# Fitting a nanobody to a sulfur transferase

How does a binder grip a surface that mixes greasy side chains, a histidine and exposed backbone? It has to cover the hydrophobic parts while replacing the hydrogen bonds that polar groups lose when water leaves. Here a nanobody faces that problem on a TIGR01244 family sulfur transferase from Sphingomonadales.

The target sequence: MILKKVELDTNFHVGTQAELSDIEALKAAGFEMIINNRPDGEVDGQPTSGEIAAAAEAAGLDYAHVPITHGISPSDVKAEIEALEKAGARKTYAFCRSGTRSTMLWALAHHEQGRDIDELRAKAEAAGYSLTPINHLL

The starting nanobody: QLQLVESGGGLVQAGGSMRLSCAASGSISNLSDGWHRQAPGKQRELVAAIDDDLTLYDDSVKGRFTISRDNTKNTVYLQMNSLKVEDTAVYYCARSPKKKPGQYYWGQGTQVTVSS

This is the structural model for those sequences.
Amino acid sequence: MILKKVELDTNFHVGTQAELSDIEALKAAGFEMIINNRPDGEVDGQPTSGEIAAAAEAAGLDYAHVPITHGISPSDVKAEIEALEKAGARKTYAFCRSGTRSTMLWALAHHEQGRDIDELRAKAEAAGYSLTPINHLL
Amino acid sequence: QLQLVESGGGLVQAGGSMRLSCAASGSISNLSDGWHRQAPGKQRELVAAIDDDLTLYDDSVKGRFTISRDNTKNTVYLQMNSLKVEDTAVYYCARSPKKKPGQYYWGQGTQVTVSS
Repeated sequence: MILKKVELDTNFHVGTQAELSDIEALKAAGFEMIINNRPDGEVDGQPTSGEIAAAAEAAGLDYAHVPITHGISPSDVKAEIEALEKAGARKTYAFCRSGTRSTMLWALAHHEQGRDIDELRAKAEAAGYSLTPINHLL
Repeated sequence: QLQLVESGGGLVQAGGSMRLSCAASGSISNLSDGWHRQAPGKQRELVAAIDDDLTLYDDSVKGRFTISRDNTKNTVYLQMNSLKVEDTAVYYCARSPKKKPGQYYWGQGTQVTVSS
């Protein structure tokens, strides 16, 4: 199955679970960084973080695992900031099951670093995601 | 006009559990639910928020507190387990319109006191 991915920001895409077979296609499409926001073991047959990390290394992509299990906390946002700093300007694919956790975490990380919340909300909505839960952080 | 009413607060010993409820009258569509708290001498802070099945928690409560919503009762809950003295605060439920971020409808608050 082809990944369901969408550009959320310059050089930053979010979407569905990357399968091991998708990793080389991501490299060929110019991606250089993968951020995995999905905890291991959510479903049977899900690639583990270790398996995706090994596939990313073999294909020449960098990797970070910032799993979100039951909601997002400030510690999760800090970890995402570190992953985004590691990625730098490189073309990045961030995923969870559907992209929702990845989008929320991206927005919280950028907002924490001073980026305009109306811009972040507009980009998320254009990509098909709601940032409604972060209304309580404003 | 939306009104939010908290209940379930009171005195509890450290290590205990308590469940707060927030009943709403009026329209609930396009709102995000949250619980905030304010300890004496401190600023009001977010405890937890929920929209659909996506949740946010303060680090100090993640793993101990659970926010949930019963749409049929127009009620949001906060289950608080393993309570600590530092959880002592007035707890407020809040709702925020999805299209008006930074605006809140607040309840009047319910006192939670955790004794050692």

All structures and outcomes here are computed predictions, untested at the bench. Residues are numbered sequentially along each chain, without an antibody scheme. Each mutant is built from and compared with the reference, the best design so far.

## Around the target's His136

The binder's Gly34, Asp58 and Gly102 only graze the target, at His136, Pro74 and Asn135/Leu138 respectively. Does G34H+D58W+G102D send predicted binding up, down or nowhere?

Down, so the starting design remains the reference. The mutant has no reliable placement on the target. Replacing two glycines may cost space or backbone freedom.

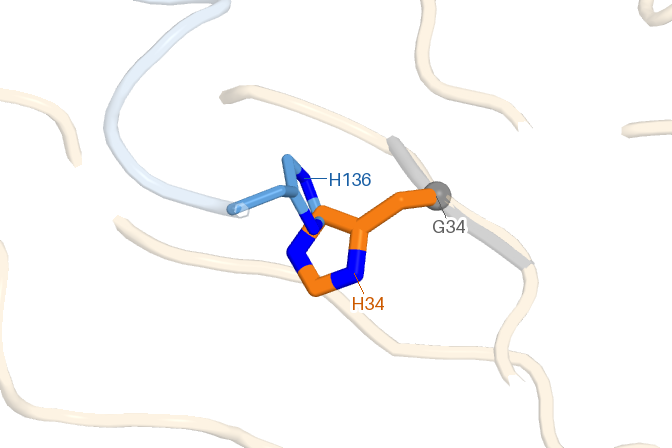
G34H near target His136, overlaid on the reference pose, with the old side chain gray, the new one orange and target residues blue. Dashes in these pictures mark polar contacts in a single prediction; the discussion ignores those that don't recur across predictions.

Binder Ser32 and Tyr104 both hydrogen-bond to target His136, while binder Tyr57 lies against target His70 and Gly71. Which way does affinity move with S32V+Y57N+Y104F?

Downward, in the prediction. The new contacts are uncertain, but losing two hydroxyls at 32 and 104, or the ring at 57, could explain it.

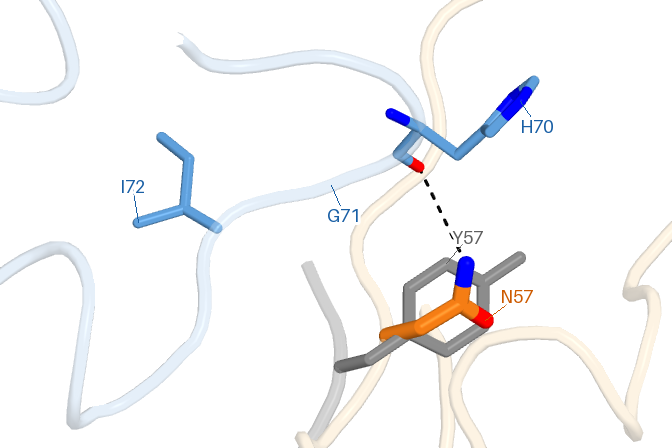
Y57N beside target His70, Gly71 and Ile72.

Binder Ser32 and Lys98 rest on target Thr132, and binder Pro101 meets target Leu138. Is there any binding penalty from S32L+K98Y+P101L?

Yes, one is predicted, and no clear binding arrangement emerges. Leucine and tyrosine might crowd each other around that threonine.

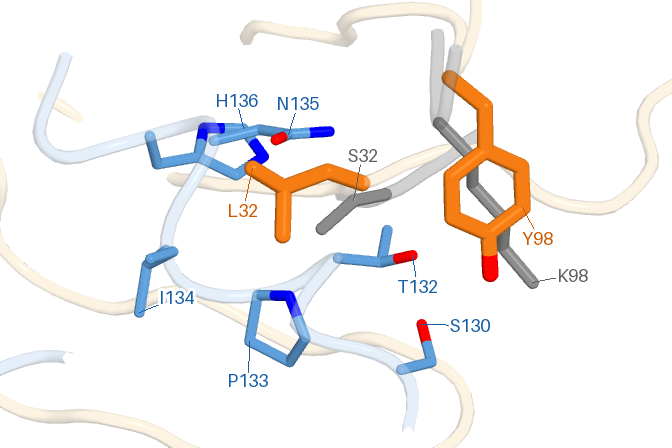
K98Y and S32L overlaid on the reference pose, with target Ser130 through His136.

Binder Ser32 and Asp33 hydrogen-bond to target His136, and binder Leu54 covers target Thr100, Met104 and Pro133. How does S32Q+D33N+L54W rate for binding?

Most likely harmful, by the prediction. The complex is too uncertain to read, though tryptophan may be too large for the leucine's place.

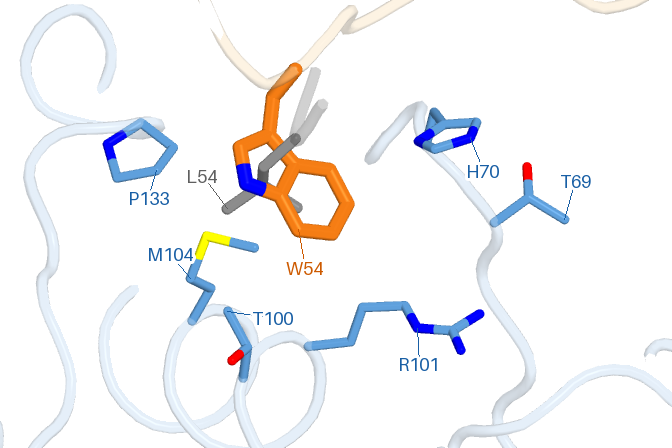
L54W among target Thr69, His70, Thr100, Arg101, Met104 and Pro133.

## The target's Pro133 and its neighbors

Binder Leu56 nestles against target Ile72, Pro133 and Leu137. Binder Leu54 shares that proline, and Ser32 touches the adjacent threonine. Would I regret ordering S32T+L54Y+L56W?

Probably, since computed binding gets worse. There is no dependable structure to inspect, but two big rings may overfill this patch.

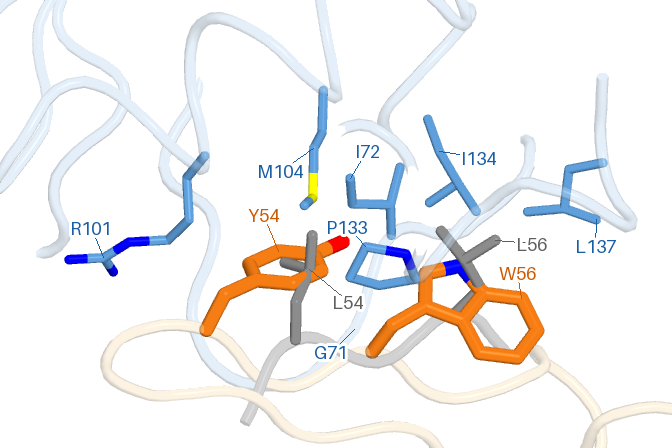
L54Y and L56W with target Gly71, Ile72, Arg101, Met104, Pro133, Ile134 and Leu137.

Binder Gly34 brushes target His136, binder Ala49 presses against it, and Leu56 sits on the hydrophobic patch. Is binding up, down or flat with G34S+A49S+L56G?

Down, as modelled, with the contacts unresolved. Glycine removes the whole side chain at 56, plausibly leaving the patch uncovered.

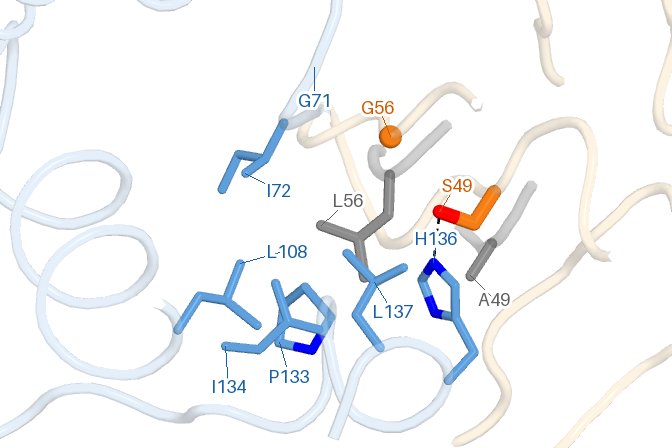
L56G and A49S with target residues including Ile72, Pro133, His136 and Leu137.

Binder Asp33 makes a backbone hydrogen bond to target His136, which binder Gly34 and Ser96 only skim. Where does affinity go with D33G+G34S+S96M?

It is predicted to fall. With no settled pose the cause is a guess: glycine may loosen CDR1, or the larger side chains may crowd the histidine.

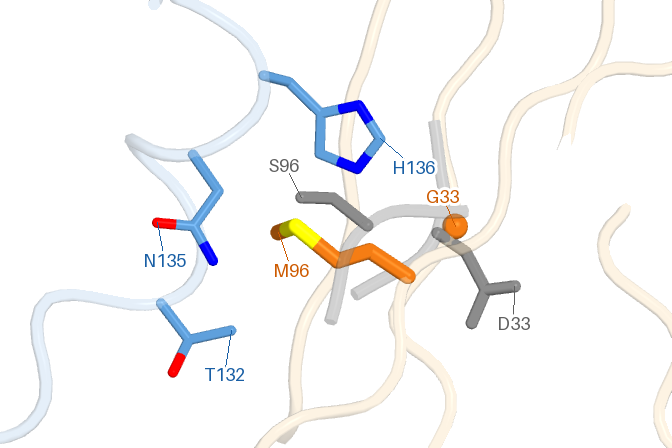
S96M and D33G overlaid on the reference pose, near target Thr132, Asn135 and His136.

Binder Gly34 and Ala49 sit by target His136, and binder Leu54 by target Pro133. Does G34S+A49I+L54Y carry a binding penalty?

It does in the prediction, and the nanobody's position becomes unclear. All three mutations add bulk where there may be little room.

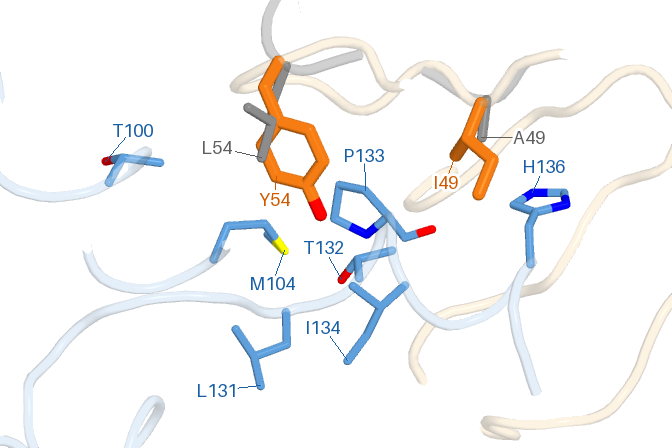
L54Y and A49I overlaid on the reference pose, with target residues including Thr100, Met104, Pro133 and His136.

Binder Tyr104 hydrogen-bonds to the backbone of target Asn135 and His136, while binder Leu54 and Pro101 touch target Pro133 and Leu138 respectively. What is the verdict on L54Y+P101Q+Y104S?

Most likely harmful to predicted binding. No contacts can be trusted, but serine is probably too short to stand in for Tyr104.

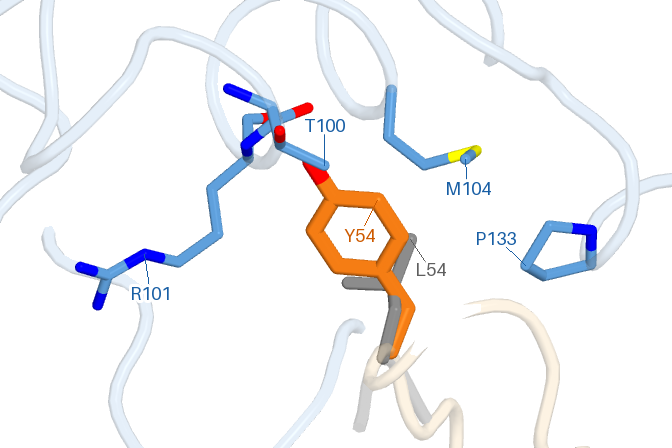
L54Y overlaid on the reference pose, with target Thr100, Arg101, Met104 and Pro133.

## The target's loop at Ile72

Binder Thr55 and Tyr57 pair backbone to backbone with target Ile72, while binder Gly34 lies near target His136. Does G34A+T55I+Y57R leave binding higher, lower or level?

Lower, as computed, and without a convincing pose. Backbone bonds need no particular side chain, so the loss may lie in the missing ring or the added methyl at 34.

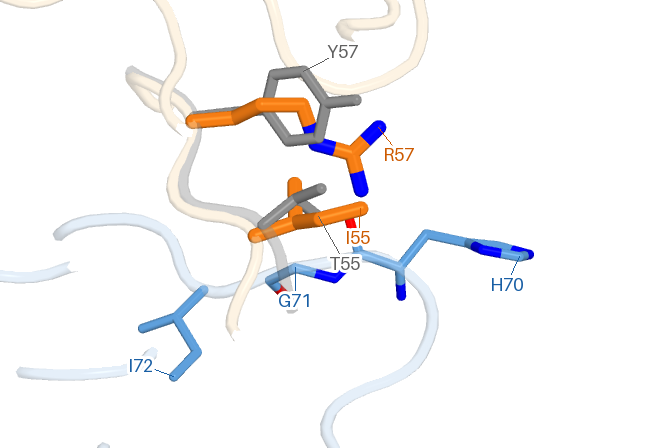
Y57R and T55I overlaid on the reference pose, beside target His70, Gly71 and Ile72.

The same Thr55 and Tyr57 hold that loop, and binder Gly102 lightly touches target Asn135 and Leu138. Which direction does affinity take with T55N+Y57N+G102L?

Downward, the prediction says, leaving the geometry undetermined. Asparagine favors extended strands less than threonine or tyrosine does, which could weaken the pairing.

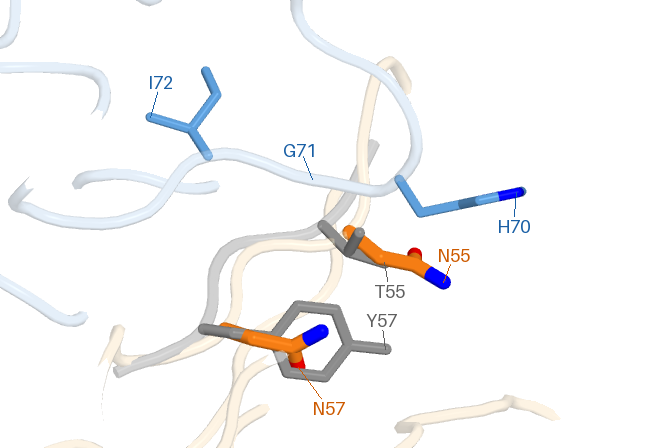
Y57N and T55N overlaid on the reference pose, beside target His70, Gly71 and Ile72.

Binder Leu54 contacts target Thr100, Met104 and Pro133, binder Thr55 pairs with target Ile72, and binder Lys98 leans on target Thr132. Is there a cost to L54I+T55L+K98E?

Yes, predicted binding weakens. No firm structure shows whether the reshaped CDR2 side chains or the charge reversal is responsible.

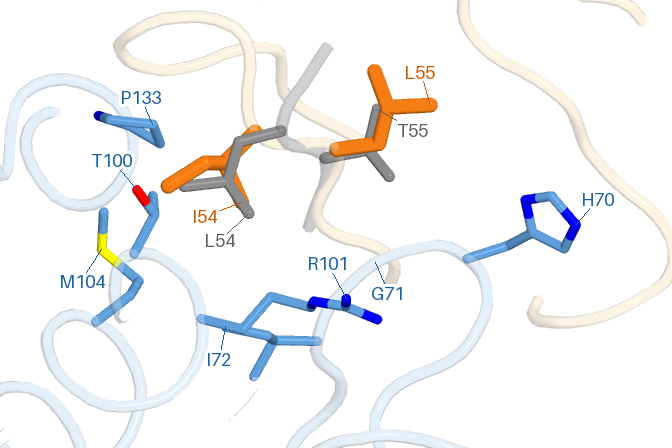
L54I and T55L overlaid on the reference pose, with target residues including Ile72, Thr100, Met104 and Pro133.

## The target's stretch from Thr132 to Leu137

Binder Asp51 lies over target Thr132 and Pro133, while binder Asp33 and Tyr104 hydrogen-bond to target His136. How should we rate D33G+D51Y+Y104M?

Most likely harmful to modelled binding, so the starting design is still the reference. The new interface is ill-defined, although methionine cannot supply the tyrosine's hydroxyl, which may matter.

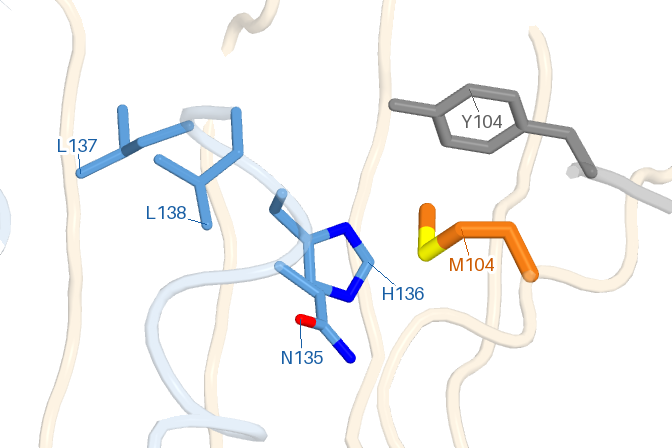
Y104M with target Asn135, His136, Leu137 and Leu138.

Binder Asp51 and Leu56 share target Pro133, with Leu56 also reaching target Ile72 and Leu137. Binder Lys100 has no steady partner. Is binding up, down or flat with D51H+L56F+K100G?

Up, by a large predicted margin, and this mutant becomes the reference. His51 keeps the contacts with target Thr132 and Pro133, Phe56 rests on target Ile72 and Leu137, and Gly100 grazes target Arg121 and Asn135. Elsewhere, binder Lys62 now touches target His70, and binder Ser96 hydrogen-bonds to target Asn135. Binder Ser32 keeps only its backbone bond to target His136, and binder Lys98 leaves target Thr132.

Phenylalanine may fill the hydrophobic patch better than leucine without tryptophan's bulk. Histidine may be easier to bury than charged aspartate, and glycine could let CDR3 relax. The three arrive together, so none can claim the gain alone.

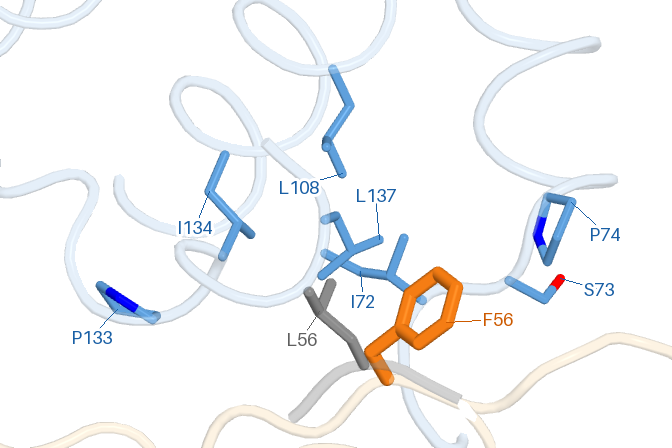
L56F with target Ile72, Ser73, Pro74, Leu108, Pro133, Ile134 and Leu137.

## The binder's CDR2 and CDR3

In this reference, binder Leu54 touches target Met104 and Pro133, while binder Thr55 and Pro97 make backbone hydrogen bonds to target Ile72 and Asn135 respectively. Is L54I+T55L+P97R an order I'd regret?

No, it improves predicted binding and becomes the reference. Ile54 sits against target Thr100 and Pro133, Leu55 and Arg97 keep the backbone bonds, and binder Ser96 loses its bond to target Asn135. These contacts don't readily explain the gain. L54I+T55L fares worse alongside K98E on the starting design, so the accompanying mutation, the background or both seem to matter.

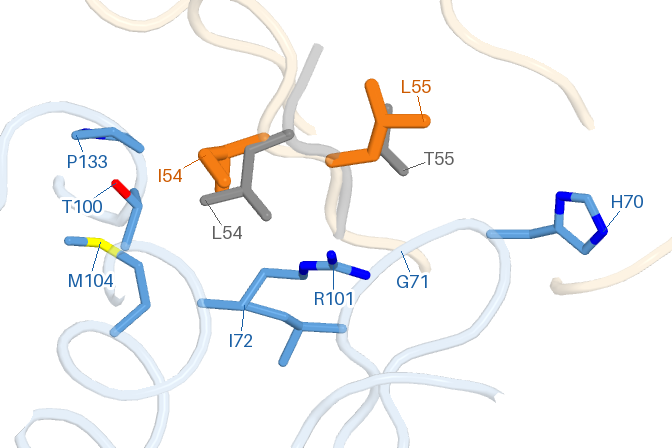
L54I and T55L with target His70, Gly71, Ile72, Thr100, Arg101, Met104 and Pro133.

Binder Phe56 now spans target Ile72, Ser73, Pro74 and Leu137. Binder Ser32 contacts target Thr132 and His136, and binder Lys98 just reaches target Arg121 and Asn135. Does S32H+F56M+K98D take binding up, down or nowhere?

Far down, in the prediction, so the reference stands. No credible pose remains. Flexible methionine may cover the patch less well than the phenyl ring, but bulk at 32 or negative charge at 98 could also be to blame.

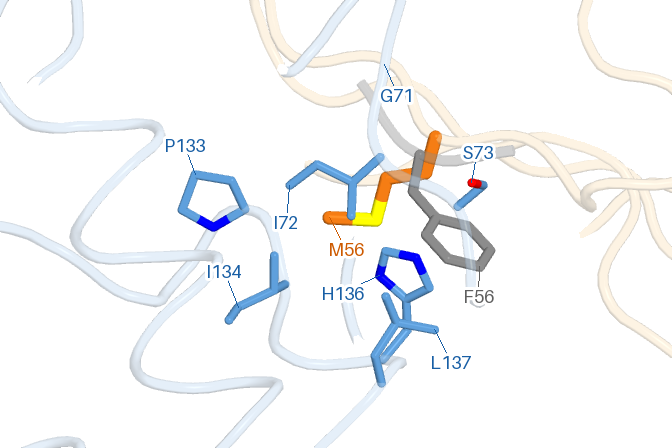
F56M with target Gly71, Ile72, Ser73, Pro133, Ile134, His136 and Leu137.

## The whole interface

The best design carries D51H+L54I+T55L+L56F+P97R+K100G. It has a well-defined modelled interface and is predicted to bind far better than the start.

Its sequence: QLQLVESGGGLVQAGGSMRLSCAASGSISNLSDGWHRQAPGKQRELVAAIHDDILFYDDSVKGRFTISRDNTKNTVYLQMNSLKVEDTAVYYCARSRKKGPGQYYWGQGTQVTVSS

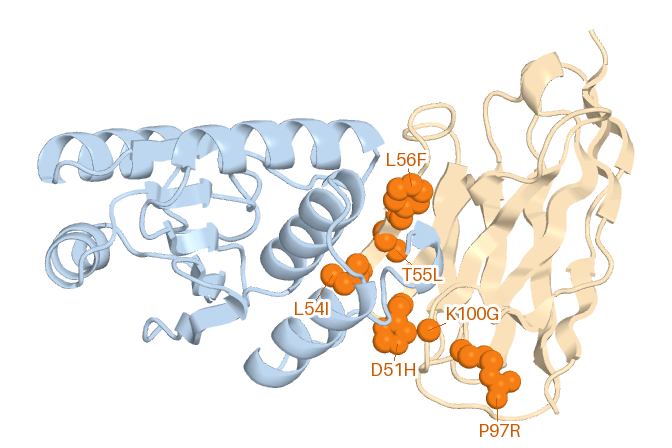
The final complex, with the target pale blue, the binder pale orange and side chains that differ from the start as orange spheres.

What does this target want? Every mutant changes several residues, so preferences at single positions are inferences. The predictions favor a hydrophobic center of moderate size: binder Phe56 against target Ile72 and Leu137, with binder His51 and an aliphatic residue at 54 over target Pro133.

On one side, they favor pairing the backbone of binder Leu55 and Tyr57 with target Ile72. Nearby, binder Asp59 hydrogen-bonds to target Ser73 and Ser75, and binder Lys62 forms a salt bridge with target Asp76, though neither is varied here. On the other side, target His136 sits among the binder's small Ser32, Gly34, Ala49 and Ser96, with binder Leu46 adding packing and His36 and Tyr104 adding hydrogen bonds.

The predictions disfavor combinations that enlarge those small residues, replace binder Tyr57 or Tyr104, put a large ring at 54 or an acid at 98, or use glycine, methionine or tryptophan at 56.